Designing a minibinder for Mycobacterium Cfp30B

How does a helical protein cover a surface where aromatic and aliphatic side chains lie close to charged ones? That is the problem posed by this site, formed from strands and loops of the Mycobacterium 27 kDa antigen Cfp30B.

Target sequence: MIGEAGSPVWHQLTTRDYRSVIDFYRQVFGWRTEQISDTDEFCYTTAWFDDQQLLGVMDGSSCLPEGVPSNWTIFFGAEDVDETLRVICDNGGSVVRAAENTPYGRLAAAADPMGVVFNLSSLQA

The starting binder, with 77 residues and two helices: ERRPRSSPRERIRILLMVLMMSLWQFYTYFRRFAEEYASADPAARDPAAARLERFFRRFIRFIRAILKQILELMARQ

The predicted pose of the binder on its target:
Amino acid sequence: MIGEAGSPVWHQLTTRDYRSVIDFYRQVFGWRTEQISDTDEFCYTTAWFDDQQLLGVMDGSSCLPEGVPSNWTIFFGAEDVDETLRVICDNGGSVVRAAENTPYGRLAAAADPMGVVFNLSSLQA
Amino acid sequence: ERRPRSSPRERIRILLMVLMMSLWQFYTYFRRFAEEYASADPAARDPAAARLERFFRRFIRFIRAILKQILELMARQ
């Protein structure tokens, strides 16, 4: 269920092939998309699942560093981000970016024991 | 079929979220490149510095583009 602890609360695809990858996912999954921004410098599209927007696709051509491939990034929800980070560390993970408050909740970045990075976001409104 | 649409306020909220996430990601990439520079052999140091500088310039331009969209939407409210 969206919004529960550990559930994915946002996904972002940052891509050098913005238009073609959106067409791909429309073909594969039938995504209902909405363009949020469509300028020469910045393109962003979201996908709707019923009455919720749960992911975005960002044109990464100007923001992805050299050598960094197009990628999916995920945010898992946590009721208490600081406690979740402690549990992650207790289970062999690590903190990649310390928790900080933002207008969109408390955010952090962590890695699993194999070094795979994922993000945390608080579940509060 | 009803076509989903964000209100202008919801679009601004999404763009502010994207701005925040982009700044969040910038720190991660910047730290990686700064560590590469700091650990580079003398012969590799100038290329590493050039890559860091190009990344910073491209990212600033990208952030300005997001901010421009936000400001244009806010001006219409």

All structures and binding verdicts here come from computation, not experiment. Each candidate is compared with the baseline, the best design so far. Mutations are always in the binder, while residues written like E34 belong to the target unless marked as the binder's.

Q: In helix 1, arginine 11 forms a salt bridge with E34 and touches I36, while serine 22 grazes M58. What follows from R to W at position 11 and S to N at position 22?

A: The candidate ranks lower. Tryptophan contacts both partners and hydrogen-bonds to E34, and asparagine meets M58. These gains probably cannot replace the charge pair.

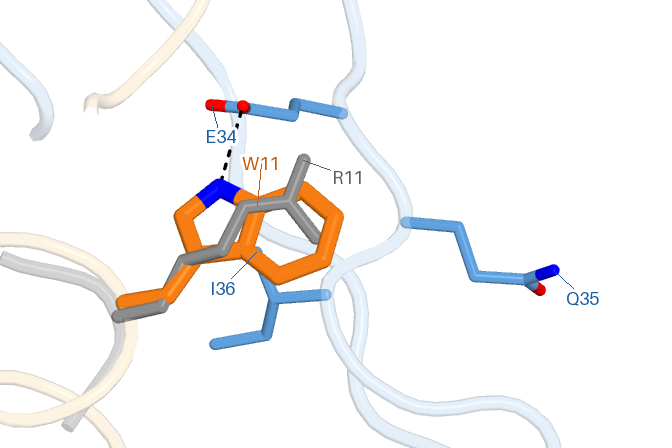
R to W at position 11 near E34 and I36, with the old side chain gray, the new orange and target residues blue. In every panel, a dashed line is a polar contact in that particular model; the description keeps to bonds found in a majority of the models.

Q: In helix 2, phenylalanine 55 touches P65, and phenylalanine 62 touches F42, M58 and C63. What about F to Y at position 55 and F to I at position 62?

A: The rank hardly moves, and the baseline stays. Tyrosine keeps P65 and isoleucine keeps only C63. A new hydrogen bond from binder R58 to the S62 backbone may compensate.

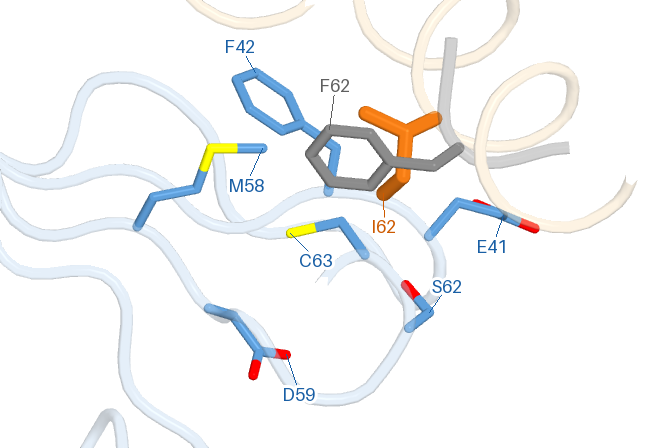
F to I at position 62, beside F42, M58 and C63.

Q: Glutamate 10 brushes W48 and Q53, and phenylalanine 33 rests on P65. How do E to Y at position 10 and F to Y at position 33, both in helix 1, fare?

A: They rank lower. Tyrosine 10 finds no lasting partner, while tyrosine 33 keeps P65 and hydrogen-bonds to the E66 backbone. The contacts do not clearly explain the drop.

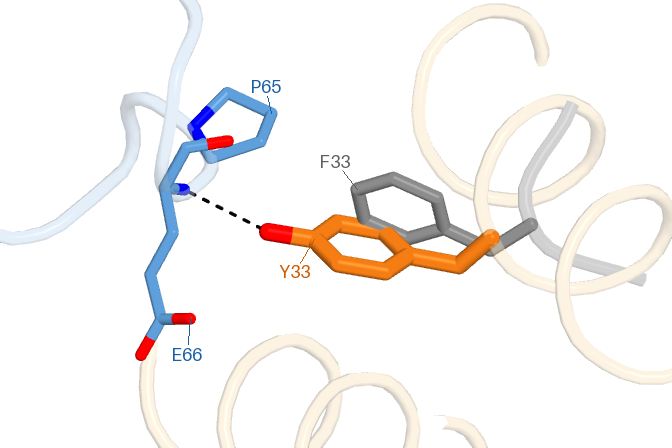
F to Y at position 33, beside P65 and E66.

Q: Serine 22 grazes M58, and tyrosine 27 in helix 1 lies against R97. What comes of S to Q at position 22 and Y to D at position 27?

A: The ranking is about level, so neither is kept. Glutamine reaches M58 and aspartate forms a salt bridge with R97, perhaps offset by binder R31 approaching that same positive charge.

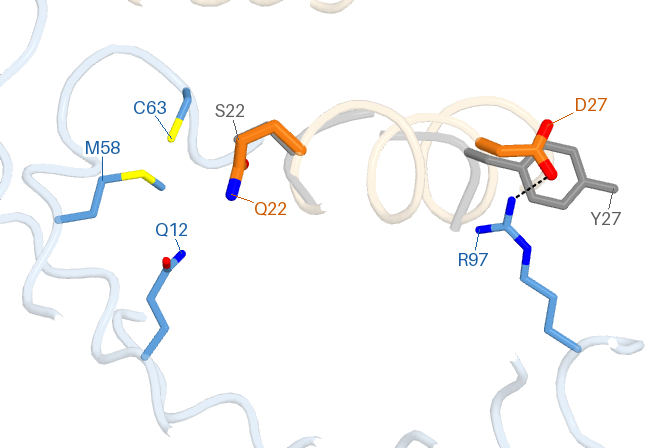
S to Q at position 22 and Y to D at position 27, with M58 and R97.

Q: Threonine 28 in helix 1 has no stable contact, and phenylalanine 62 meets F42, M58 and C63. What do T to G at position 28 and F to M at position 62 do?

A: The pair ranks higher and joins the baseline. Methionine keeps those partners and adds S62, while glycine only skims R97. A flexible hydrophobic chain may fit this patch better, though either mutation could be responsible.

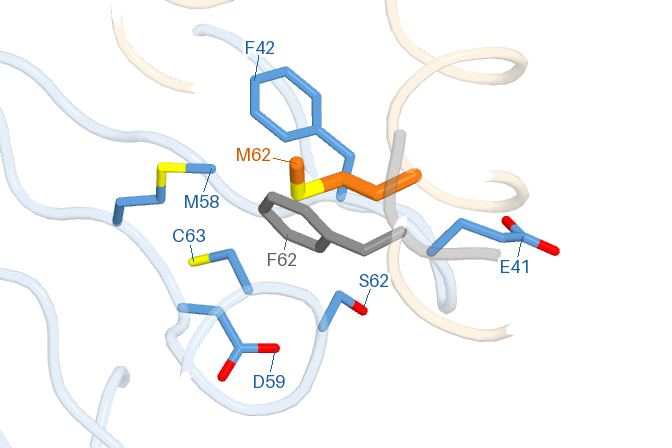
F to M at position 62, among F42, M58, S62 and C63.

Q: Loop proline 4 has no steady partner. In helix 1, leucine 16 touches Y104, methionine 20 touches P103 and Y104, and methionine 21 touches W10 and F75. What happens with P to G at position 4, L to K at position 16, M to A at position 20 and M to Q at position 21?

A: This candidate ranks higher, and all four carry forward. Positions 16 and 20 retain Y104, and 21 retains F75. Glycine may let the loop settle, since binder R3 now touches W48 and makes backbone hydrogen bonds with R32 and D50. No mutation is tested alone.

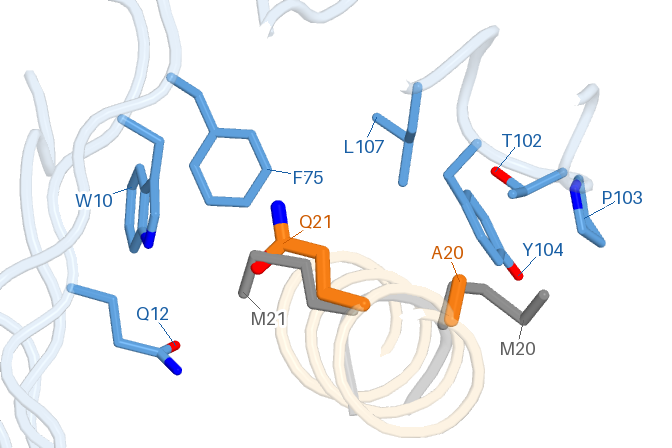
M to Q at position 21 and M to A at position 20, near W10, F75 and Y104.

Q: In helix 1, isoleucine 14 sits against I36, Y44 and T46, and tyrosine 27 now only skims R97. What about I to L at position 14 and Y to K at position 27?

A: Together they rank higher and become the baseline. Leucine adds W10 to the existing partners, and lysine forms a salt bridge with E100. Better hydrophobic fit, charge pairing or both may account for it.

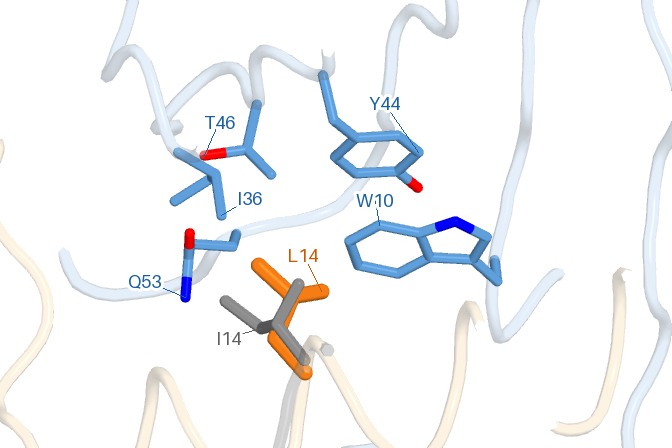
I to L at position 14, among W10, I36, Y44 and T46.

Q: In helix 1, leucine 15 contacts I36 and F42, and lysine 16 contacts Y104. How do L to W at position 15 and K to V at position 16 fare?

A: They rank far lower. Tryptophan adds S37, valine shifts to P103, and the binder's N-terminal loop loses contacts. The bulky ring may displace the binder, and valine tends to suit helices poorly.

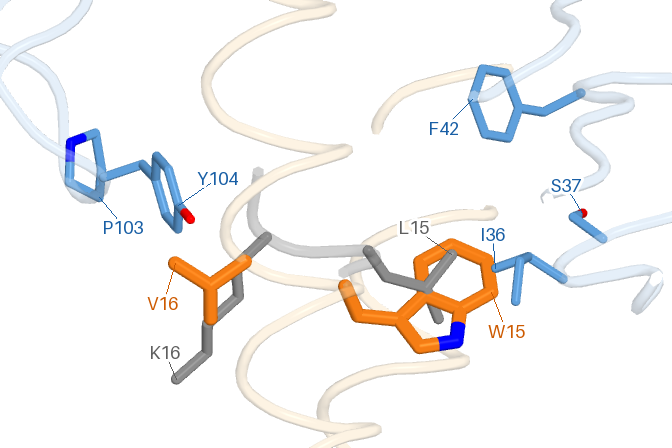
L to W at position 15 and K to V at position 16, with I36, F42, P103 and Y104.

Q: Arginine 3 engages R32, W48, D50 and D51, and arginine 11 pairs with E34. What follows from R to Y at position 3 and R to Y at position 11?

A: The design ranks lower. Tyrosine 3 keeps only R32, while tyrosine 11 hydrogen-bonds to the I36 backbone. Losing both loop anchoring and the salt bridge is the likely cost.

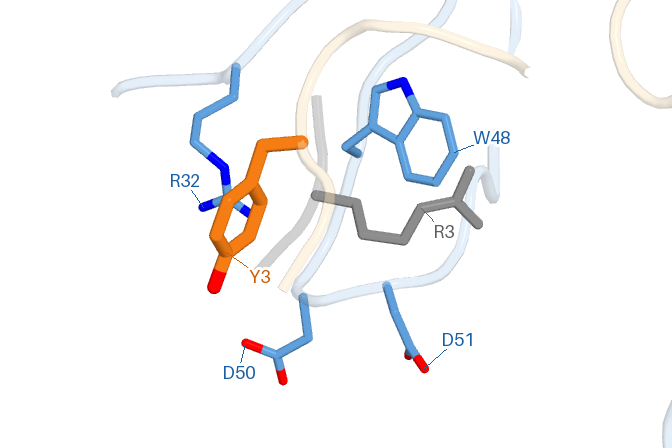
R to Y at position 3, near R32, W48, D50 and D51.

Q: Leucine 14 nestles among W10, I36, Y44 and T46. Arginine 58 in helix 2 touches S62 and hydrogen-bonds to the S61 backbone. What about L to D at position 14 and R to E at position 58?

A: This ranks far lower. Aspartate trades all of leucine's packing for a hydrogen bond to Q53, and glutamate keeps only S62. Placing a charge in a largely hydrophobic patch is probably costly.

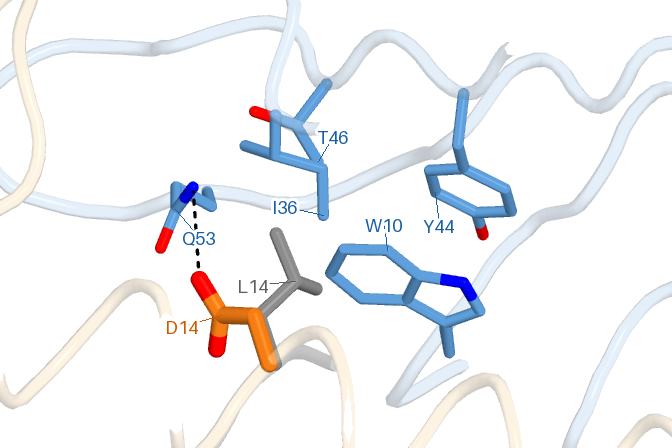
L to D at position 14, with W10, I36, Y44, T46 and Q53.

Q: Arginine 5 brushes E34 and W48, arginine 13 brushes M1, arginine 51 brushes E66, and arginine 58 bonds to S61. What comes of R to Q at position 5, R to H at position 13, and R to K at positions 51 and 58?

A: The rank is essentially unchanged, and the baseline stands. Positions 5 and 13 stay peripheral, and lysine 51 meets E66. Lysine 58 loses the S61 bond, suggesting it is dispensable.

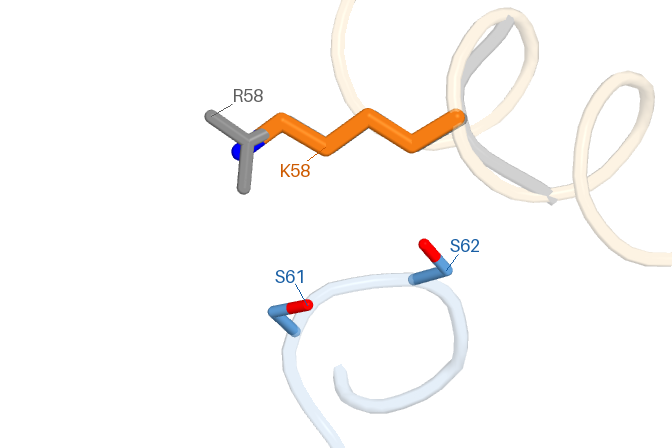
R to K at position 58, beside S61 and S62.

Q: Arginines 5 and 13 make those same light contacts, arginine 54 skims E66, and phenylalanine 33 now lacks a steady partner. What happens with R to E at position 5, R to P at position 13, F to L at position 33 and R to D at position 54?

A: The candidate roughly ties and is set aside. Leucine reaches P65, while the others make little or no contact. These positions seem tolerant, even though proline usually strains a helix.

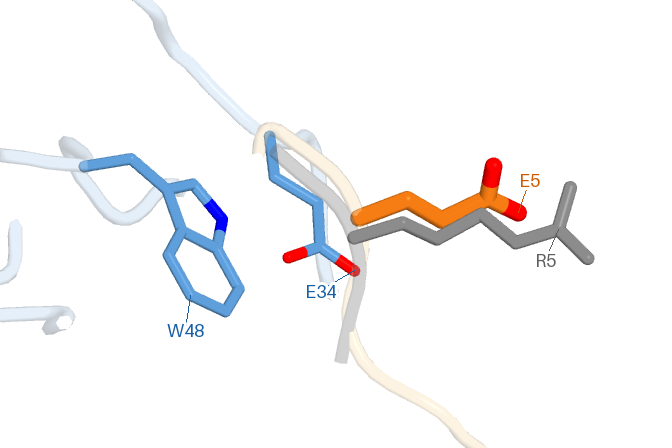
R to E at position 5, near E34 and W48.

Q: Loop serine 6 hydrogen-bonds to E34 through both backbone and side chain, and arginine 11 pairs with it too. What do S to L at position 6 and R to K at position 11 do?

A: They rank lower. Leucine keeps the backbone bond and touches W48 and Q53, but lysine makes no lasting contact. Positive charge alone may not replace arginine's reach and forked hydrogen bonding.

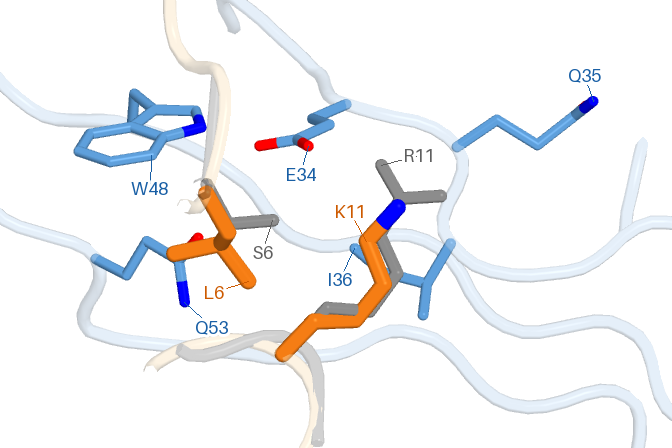
S to L at position 6 and R to K at position 11, around E34, I36 and W48.

Q: Tyrosine 29 in helix 1 covers P65 and V68, and methionine 62 touches E41, F42, M58, S62 and C63. What about Y to M at position 29 and M to K at position 62?

A: The result ranks lower. Methionine 29 meets C63 and P65, while lysine keeps only F42. Its charge probably suits the patch around M58 poorly.

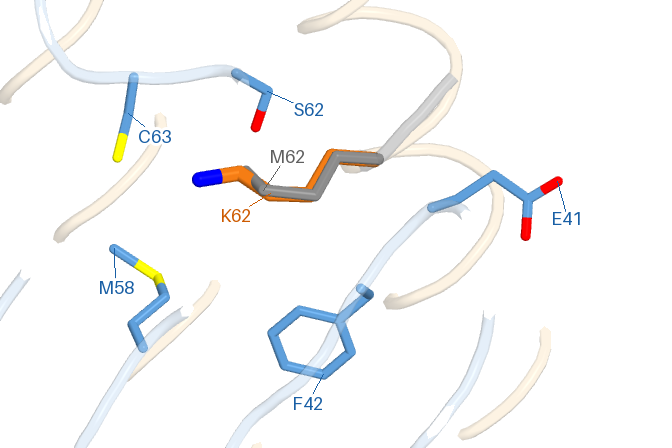
M to K at position 62, with F42, M58 and C63.

Q: Alanine 20 touches Y104, and tyrosine 29 covers P65 and V68. How do A to S at position 20 and Y to F at position 29 fare?

A: They rank about the same and are not adopted. Both keep their partners, so the tyrosine hydroxyl appears unimportant.

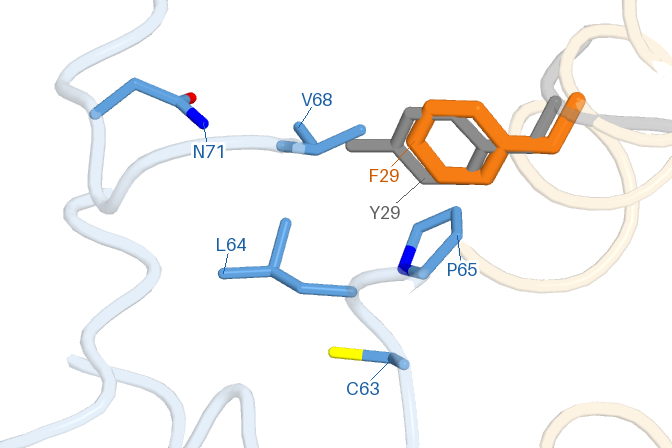
Y to F at position 29, beside P65 and V68.

Q: Glutamate 1 shares a backbone hydrogen bond with D51, glutamate 10 grazes W48, and serine 6 and arginine 11 hold E34. What follows from E to S at position 1, S to G at position 6, E to N at position 10 and R to F at position 11?

A: The candidate ranks lower. Asparagine bonds to Q53 and phenylalanine lies against E34 and I36, but the salt bridge, serine 6's side-chain bond and the D51 bond vanish. Those polar losses probably outweigh the gains.

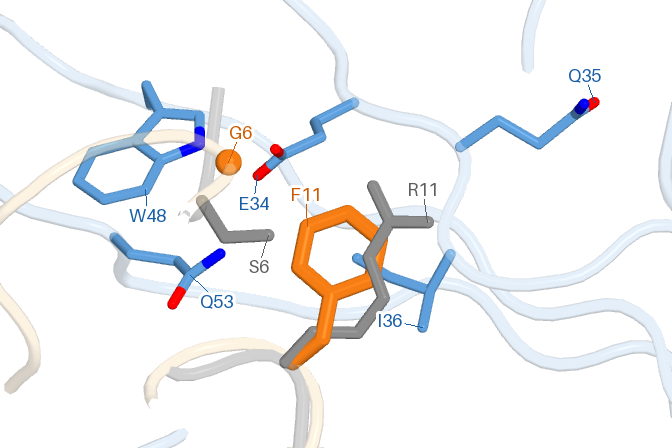
R to F at position 11 and S to G at position 6, near E34 and I36.

The best design is the seventh candidate, which ranks far higher than the start and has a confidently predicted interface. It carries the binder residues G4, L14, K16, A20, Q21, K27, G28 and M62.

Final sequence: ERRGRSSPRERIRLLKMVLAQSLWQFKGYFRRFAEEYASADPAARDPAAARLERFFRRFIRMIRAILKQILELMARQ

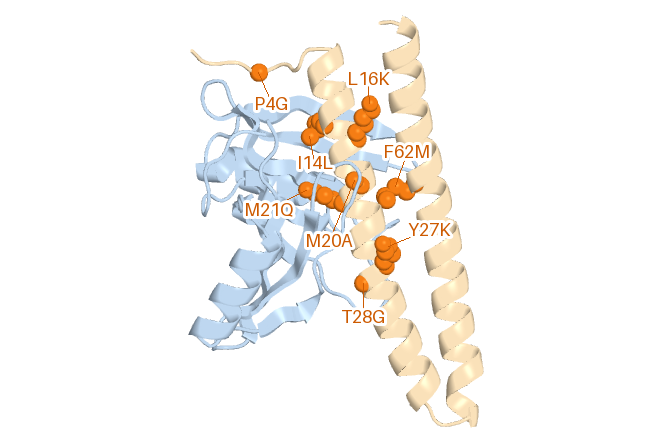
The final complex, with the target pale blue, the binder pale orange and side chains that differ from the start as orange spheres.

The predictions favor a hydrophobic center with polar anchors around it, although mutations always come in groups, so individual roles remain inferences. The center takes leucine at position 14 against W10, I36 and Y44, leucine at 15 against I36 and F42, and methionine at 62 against F42, M58 and C63. Either tyrosine or phenylalanine at 29 covers P65 and V68. Tryptophan 24 makes extensive contact around R97 and L107, but is never varied.

For anchors, the predictions favor arginine 11 and serine 6 at E34, lysine 27 at E100, and a loop with arginine 3 and glycine 4 whose backbone reaches R32 and D50. They argue against replacing arginine 11, even with lysine, putting charge at 14 or 62, and combining a bulky ring at 15 with valine at 16.